Client: The target is a concanavalin A-like lectin/glucanase from leotiomyceta, possibly just one domain: MAEQSRTLKVVNQGPDLTTLAKNRFSLQVAKSVIKDGELHFNVVWKSQVLAPVMQVKWKPTYGLNWTSEVPSPGLMITLGGFWKQCDPGQVLDIDETGQWMQSTATPVKDYLSVGSNNYSIPEVNGIHIVVGVQSAPGNFDIIYVDETELGKGMTAQYQPQEQIQWWYQTGMRSSTMIEQASTKKETGDYSAPDSRTGTYSKTSSYSYTTGTWKTSSP

The starting design is a 90-residue minibinder: STLNINNMTLEEAKKRVREIVKEKEGEFEKAKKEGKKQTITLIVDGQDDPDDDDYFDTITGIADPNAENGETLKEMLDQILDFLDRYYEQ

How does it sit?

Consultant: Every structure and effect here is predicted by a model, and none comes from a binding measurement. The binder's third strand pairs with a target strand, T58 and T60 making backbone hydrogen bonds to target Q55 and V53. Binder D45 and D57 form salt bridges with target K46, and D54 with target K59. From the binder's second helix, F83, R86 and Y87 gather around target V49.

Client: What does the first step, I59M in the binder's third strand, do?

Consultant: Predicted binding is about the same, so the start remains the incumbent. Isoleucine rests against target Q48 and A51, methionine against V49 and A51. These similarly sized hydrophobic residues seem interchangeable here.

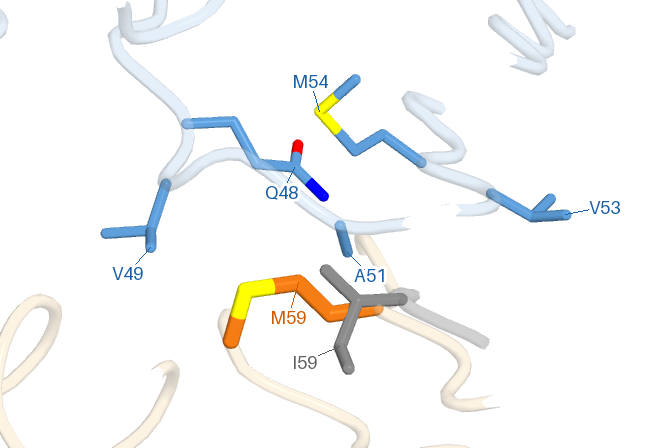
I59M near target Q48, V49 and A51, with the old side chain gray, the new one orange and target residues blue. In every panel, a dashed line is a polar contact in that particular model; the discussion ignores those that don't recur across predictions.

Client: And V44A, in the second strand?

Consultant: Predicted binding is far weaker. Valine only grazes target Q48, yet with alanine the binder has no reliable placement. That contact hardly explains the loss; perhaps valine supports the binder's own fold.

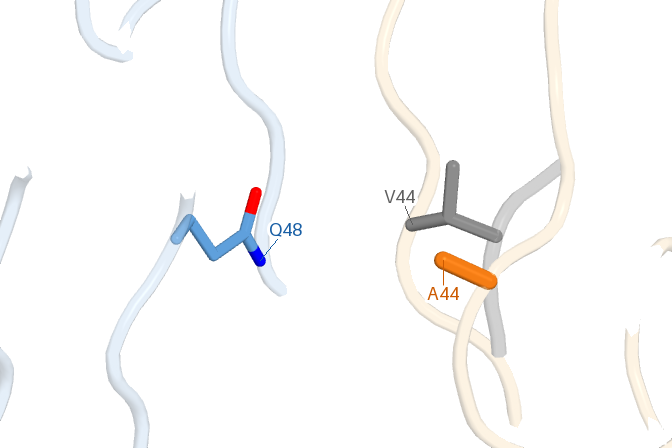
V44A beside target Q48.

Client: What about T60W, in the third strand?

Consultant: It makes predicted binding much weaker. Threonine lies against target V53 and pairs with its backbone, whereas tryptophan yields no dependable complex. Its large ring may crowd the paired strands.

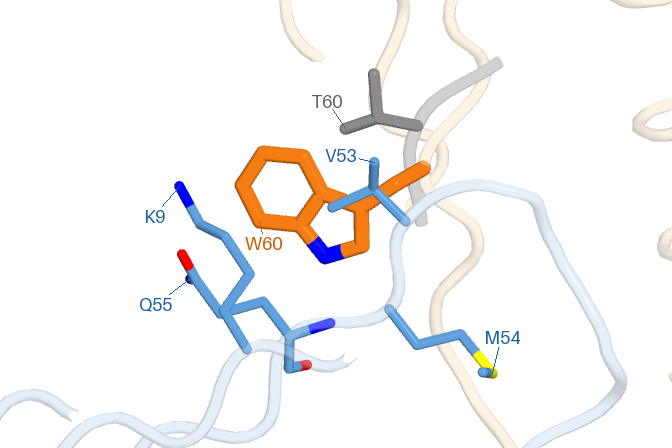
T60W overlaid on the incumbent's pose, with target V53, M54 and Q55.

Client: How does the loop mutation D53L fare?

Consultant: Predicted binding hardly changes, and the start stays. A backbone hydrogen bond to target S5 gives way to leucine packing against target Q134 and A136, while binder D54 picks up a bond to S5. The trade looks even.

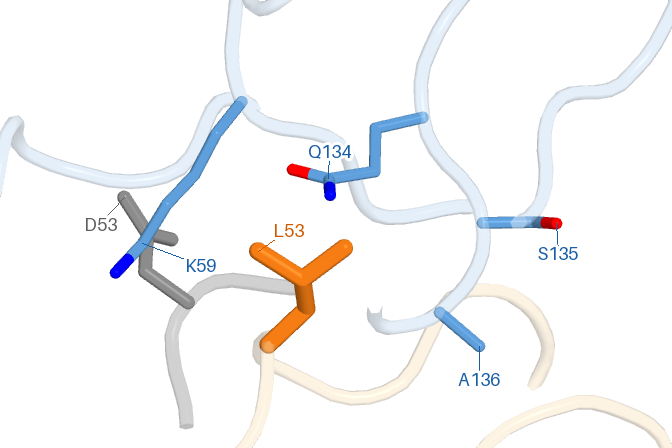
D53L near target Q134 and A136, with the old binder overlaid on the new pose.

Client: And I59A, in the third strand?

Consultant: Predicted binding is far stronger, and this becomes the incumbent. Where isoleucine pressed against target Q48 and A51, alanine only brushes them and V53. Hydrogen bonds appear from binder D53, D54 and T58 to target K57, S5 and Q48, respectively. Since methionine made no difference, a small side chain probably lets the strand settle better.

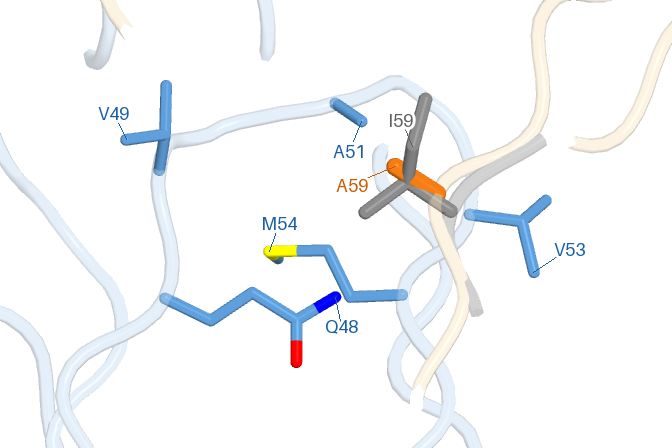
I59A among target Q48, A51 and V53.

Client: With A59 in place, what does D48V do in the loop?

Consultant: The result is much weaker predicted binding. Aspartate has no lasting contact with the target, and the valine variant cannot be placed with confidence. Contacts offer no explanation, though the loop's shape may depend on this residue.

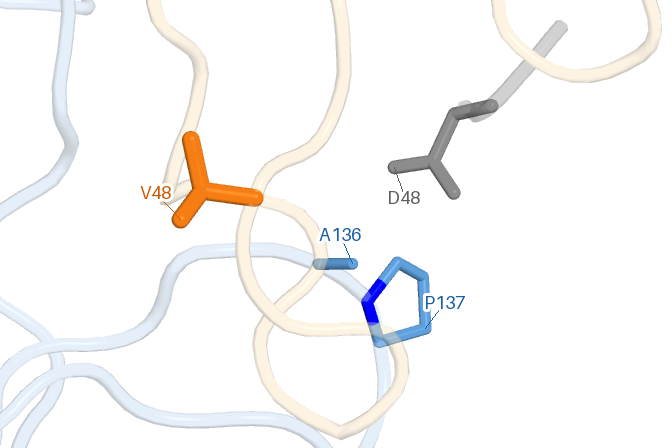
D48V overlaid on the incumbent's pose, near target A136 and P137.

Client: What about D53E, further along that loop?

Consultant: Predicted binding stays level, so D53 remains. In the incumbent it makes a salt bridge and a backbone hydrogen bond with target K57. The longer glutamate keeps the charge but scarcely meets K57, suggesting those links are dispensable.

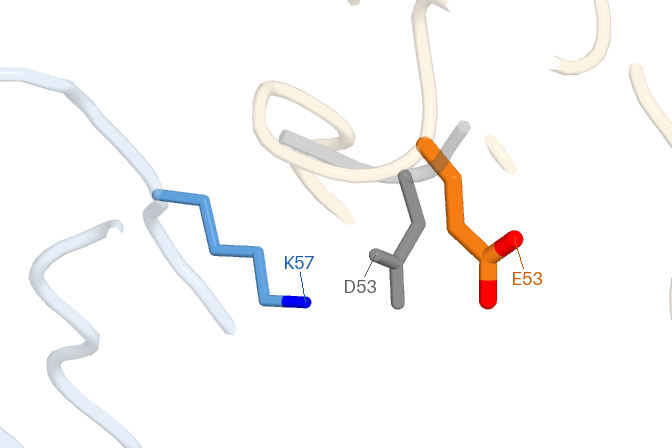
D53E beside target K57.

Client: How does T60M do in the third strand?

Consultant: Binding is predicted to be far weaker. Methionine contacts target Q48, A51, V53 and M54, but the backbone pairing with V53 disappears, as does binder D57's hydrogen bond to target K57. Taken with tryptophan, this suggests that bulk here disturbs the strand pairing, and extra packing cannot compensate.

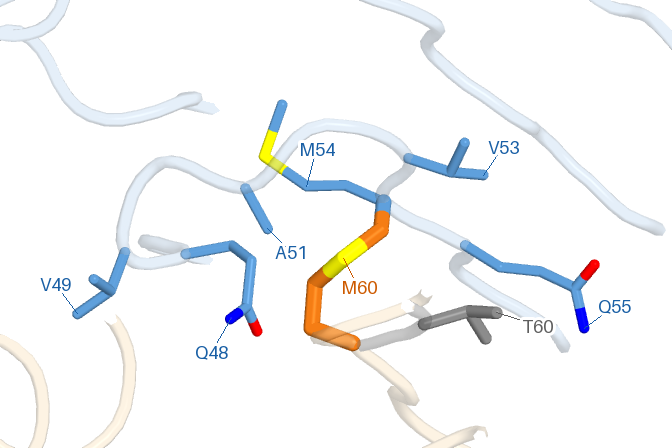
T60M near target Q48, A51, V53 and M54, with the old binder overlaid on the new pose.

Client: And the loop mutation Q47S?

Consultant: There is no real change in predicted binding, and the incumbent stands. Glutamine leans on target A136, while the shorter serine holds no steady contact, so that packing seems to contribute little.

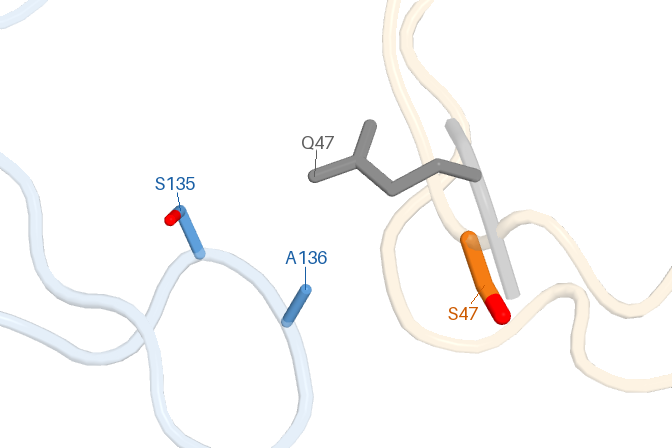
Q47S near target S135 and A136.

Client: What happens with D54W, also in the loop?

Consultant: Predicted binding becomes far weaker. Aspartate hydrogen-bonds to target S5 and pairs its charge with target K59; with tryptophan, no trustworthy arrangement emerges. A big, uncharged ring probably fits this polar spot poorly.

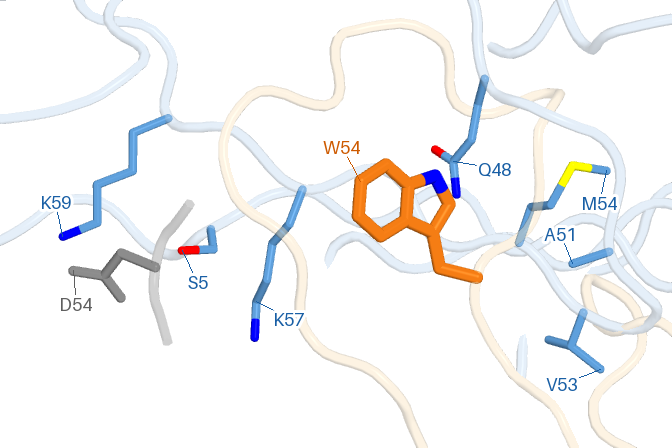
D54W overlaid on the incumbent's pose, with target S5, K57 and K59.

Client: And D57L, in the third strand?

Consultant: This step gives much weaker predicted binding. Aspartate forms a salt bridge with target K46 and a hydrogen bond to the backbone of target K57. Leucine's side chain can do neither, which may be why the binder's position becomes uncertain.

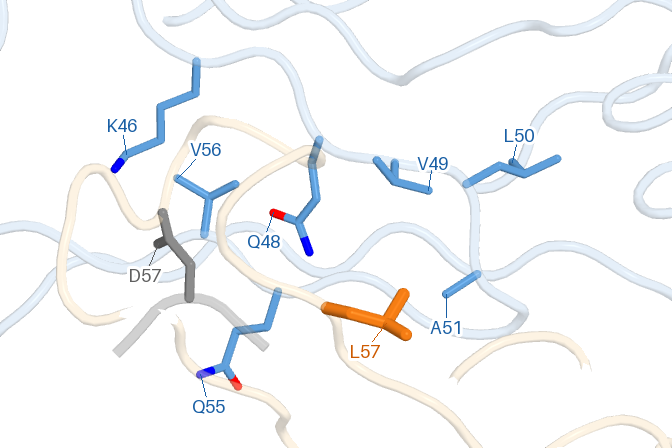
D57L overlaid on the incumbent's pose, with target K46, Q48 and V56.

Client: What does D54V do in the loop?

Consultant: It leaves predicted binding far weaker. The links to target S5 and K59 vanish, and valine merely skims target S135. The binder shifts, with D53 losing target K57 and Y55 losing its hydrogen bond to target Q134. A branched hydrophobic residue may distort this loop.

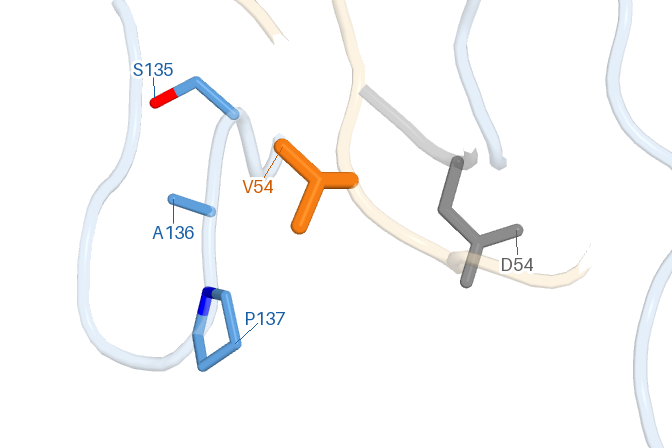
D54V near target S135, A136 and P137, with the old binder overlaid on the new pose.

Client: How about G61F, in the third strand?

Consultant: Predicted binding is stronger, so F61 joins A59 in the incumbent. Glycine hardly reaches target P52, whereas phenylalanine lies against both A51 and P52. Binder F83 also gains target L50, although binder I62 leaves target V53. The ring plausibly covers a nonpolar patch that glycine left open.

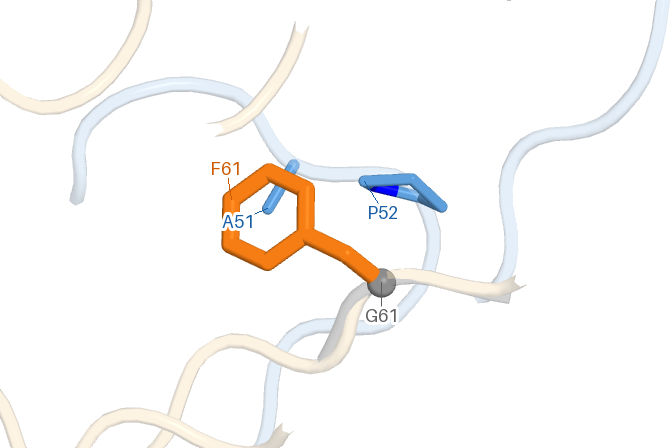
G61F beside target A51 and P52.

Client: On that background, what about D54G in the loop?

Consultant: Predicted binding is essentially unchanged, and D54 stays. Glycine keeps the backbone hydrogen bond to target S5, and binder D52 takes over the salt bridge with target K59. Aspartate thus seems replaceable when the loop can adjust, which glycine may allow and valine or tryptophan may prevent.

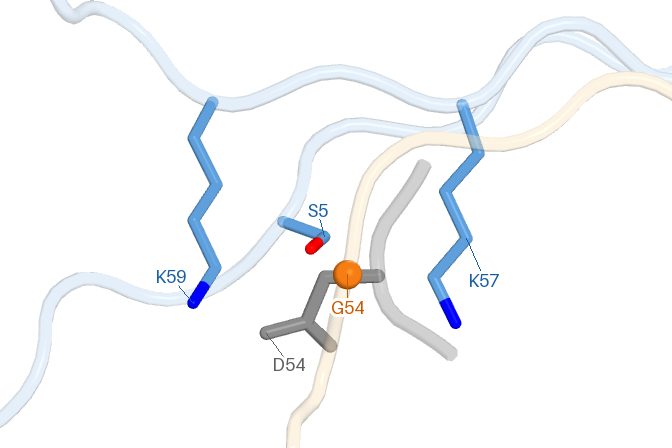
D54G with target S5, K57 and K59.

Client: And Q47S again, now alongside F61?

Consultant: Once more predicted binding holds steady, so Q47 is kept. Glutamine's packing against target A136 dwindles to a light touch with serine, apparently at little cost.

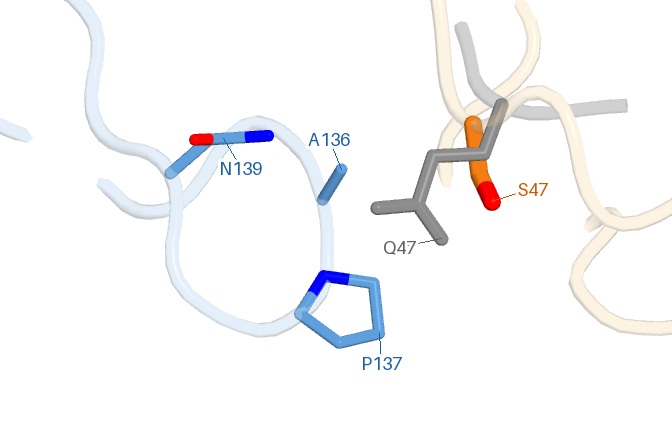
Q47S near target A136, P137 and N139.

Client: Which design ranks highest overall?

Consultant: The one carrying I59A and G61F: STLNINNMTLEEAKKRVREIVKEKEGEFEKAKKEGKKQTITLIVDGQDDPDDDDYFDTATFIADPNAENGETLKEMLDQILDFLDRYYEQ

Its predicted binding is far stronger than the start's, and its interface is modelled with confidence.

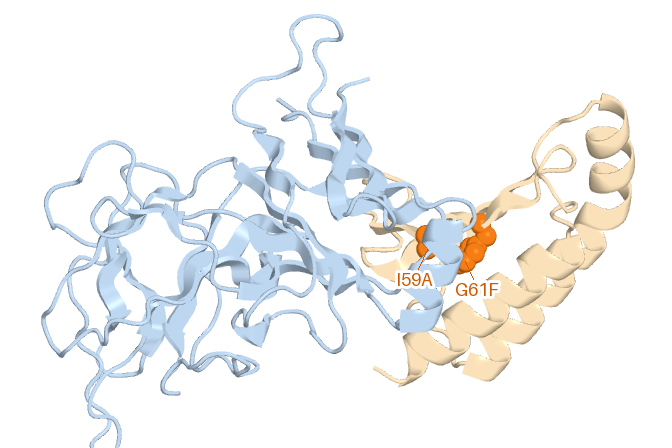
The whole final complex, target pale blue and binder pale orange, with the side chains changed by I59A and G61F as orange spheres.

Client: So what does this target want from a binder?

Consultant: The predictions favor a strand paired with target Q55 and V53 through binder T58 and T60, with a small residue at 59 and an aromatic ring at 61 over target A51 and P52. They favor aspartate at 57 facing target K46, and aspartate or glycine at 54, with an acidic loop residue reaching target K59. Binder Y55 against target Q134 to P137, D45 against target K46, and F83, R86 and Y87 around target V49 complete the modelled interface, though no mutation tests them. Binder positions 47 and 53 tolerate the substitutions tried. The predictions argue against bulk at 60, valine or tryptophan at 54, and leucine at 57, and also against V44A and D48V, even though those positions make little contact with the target.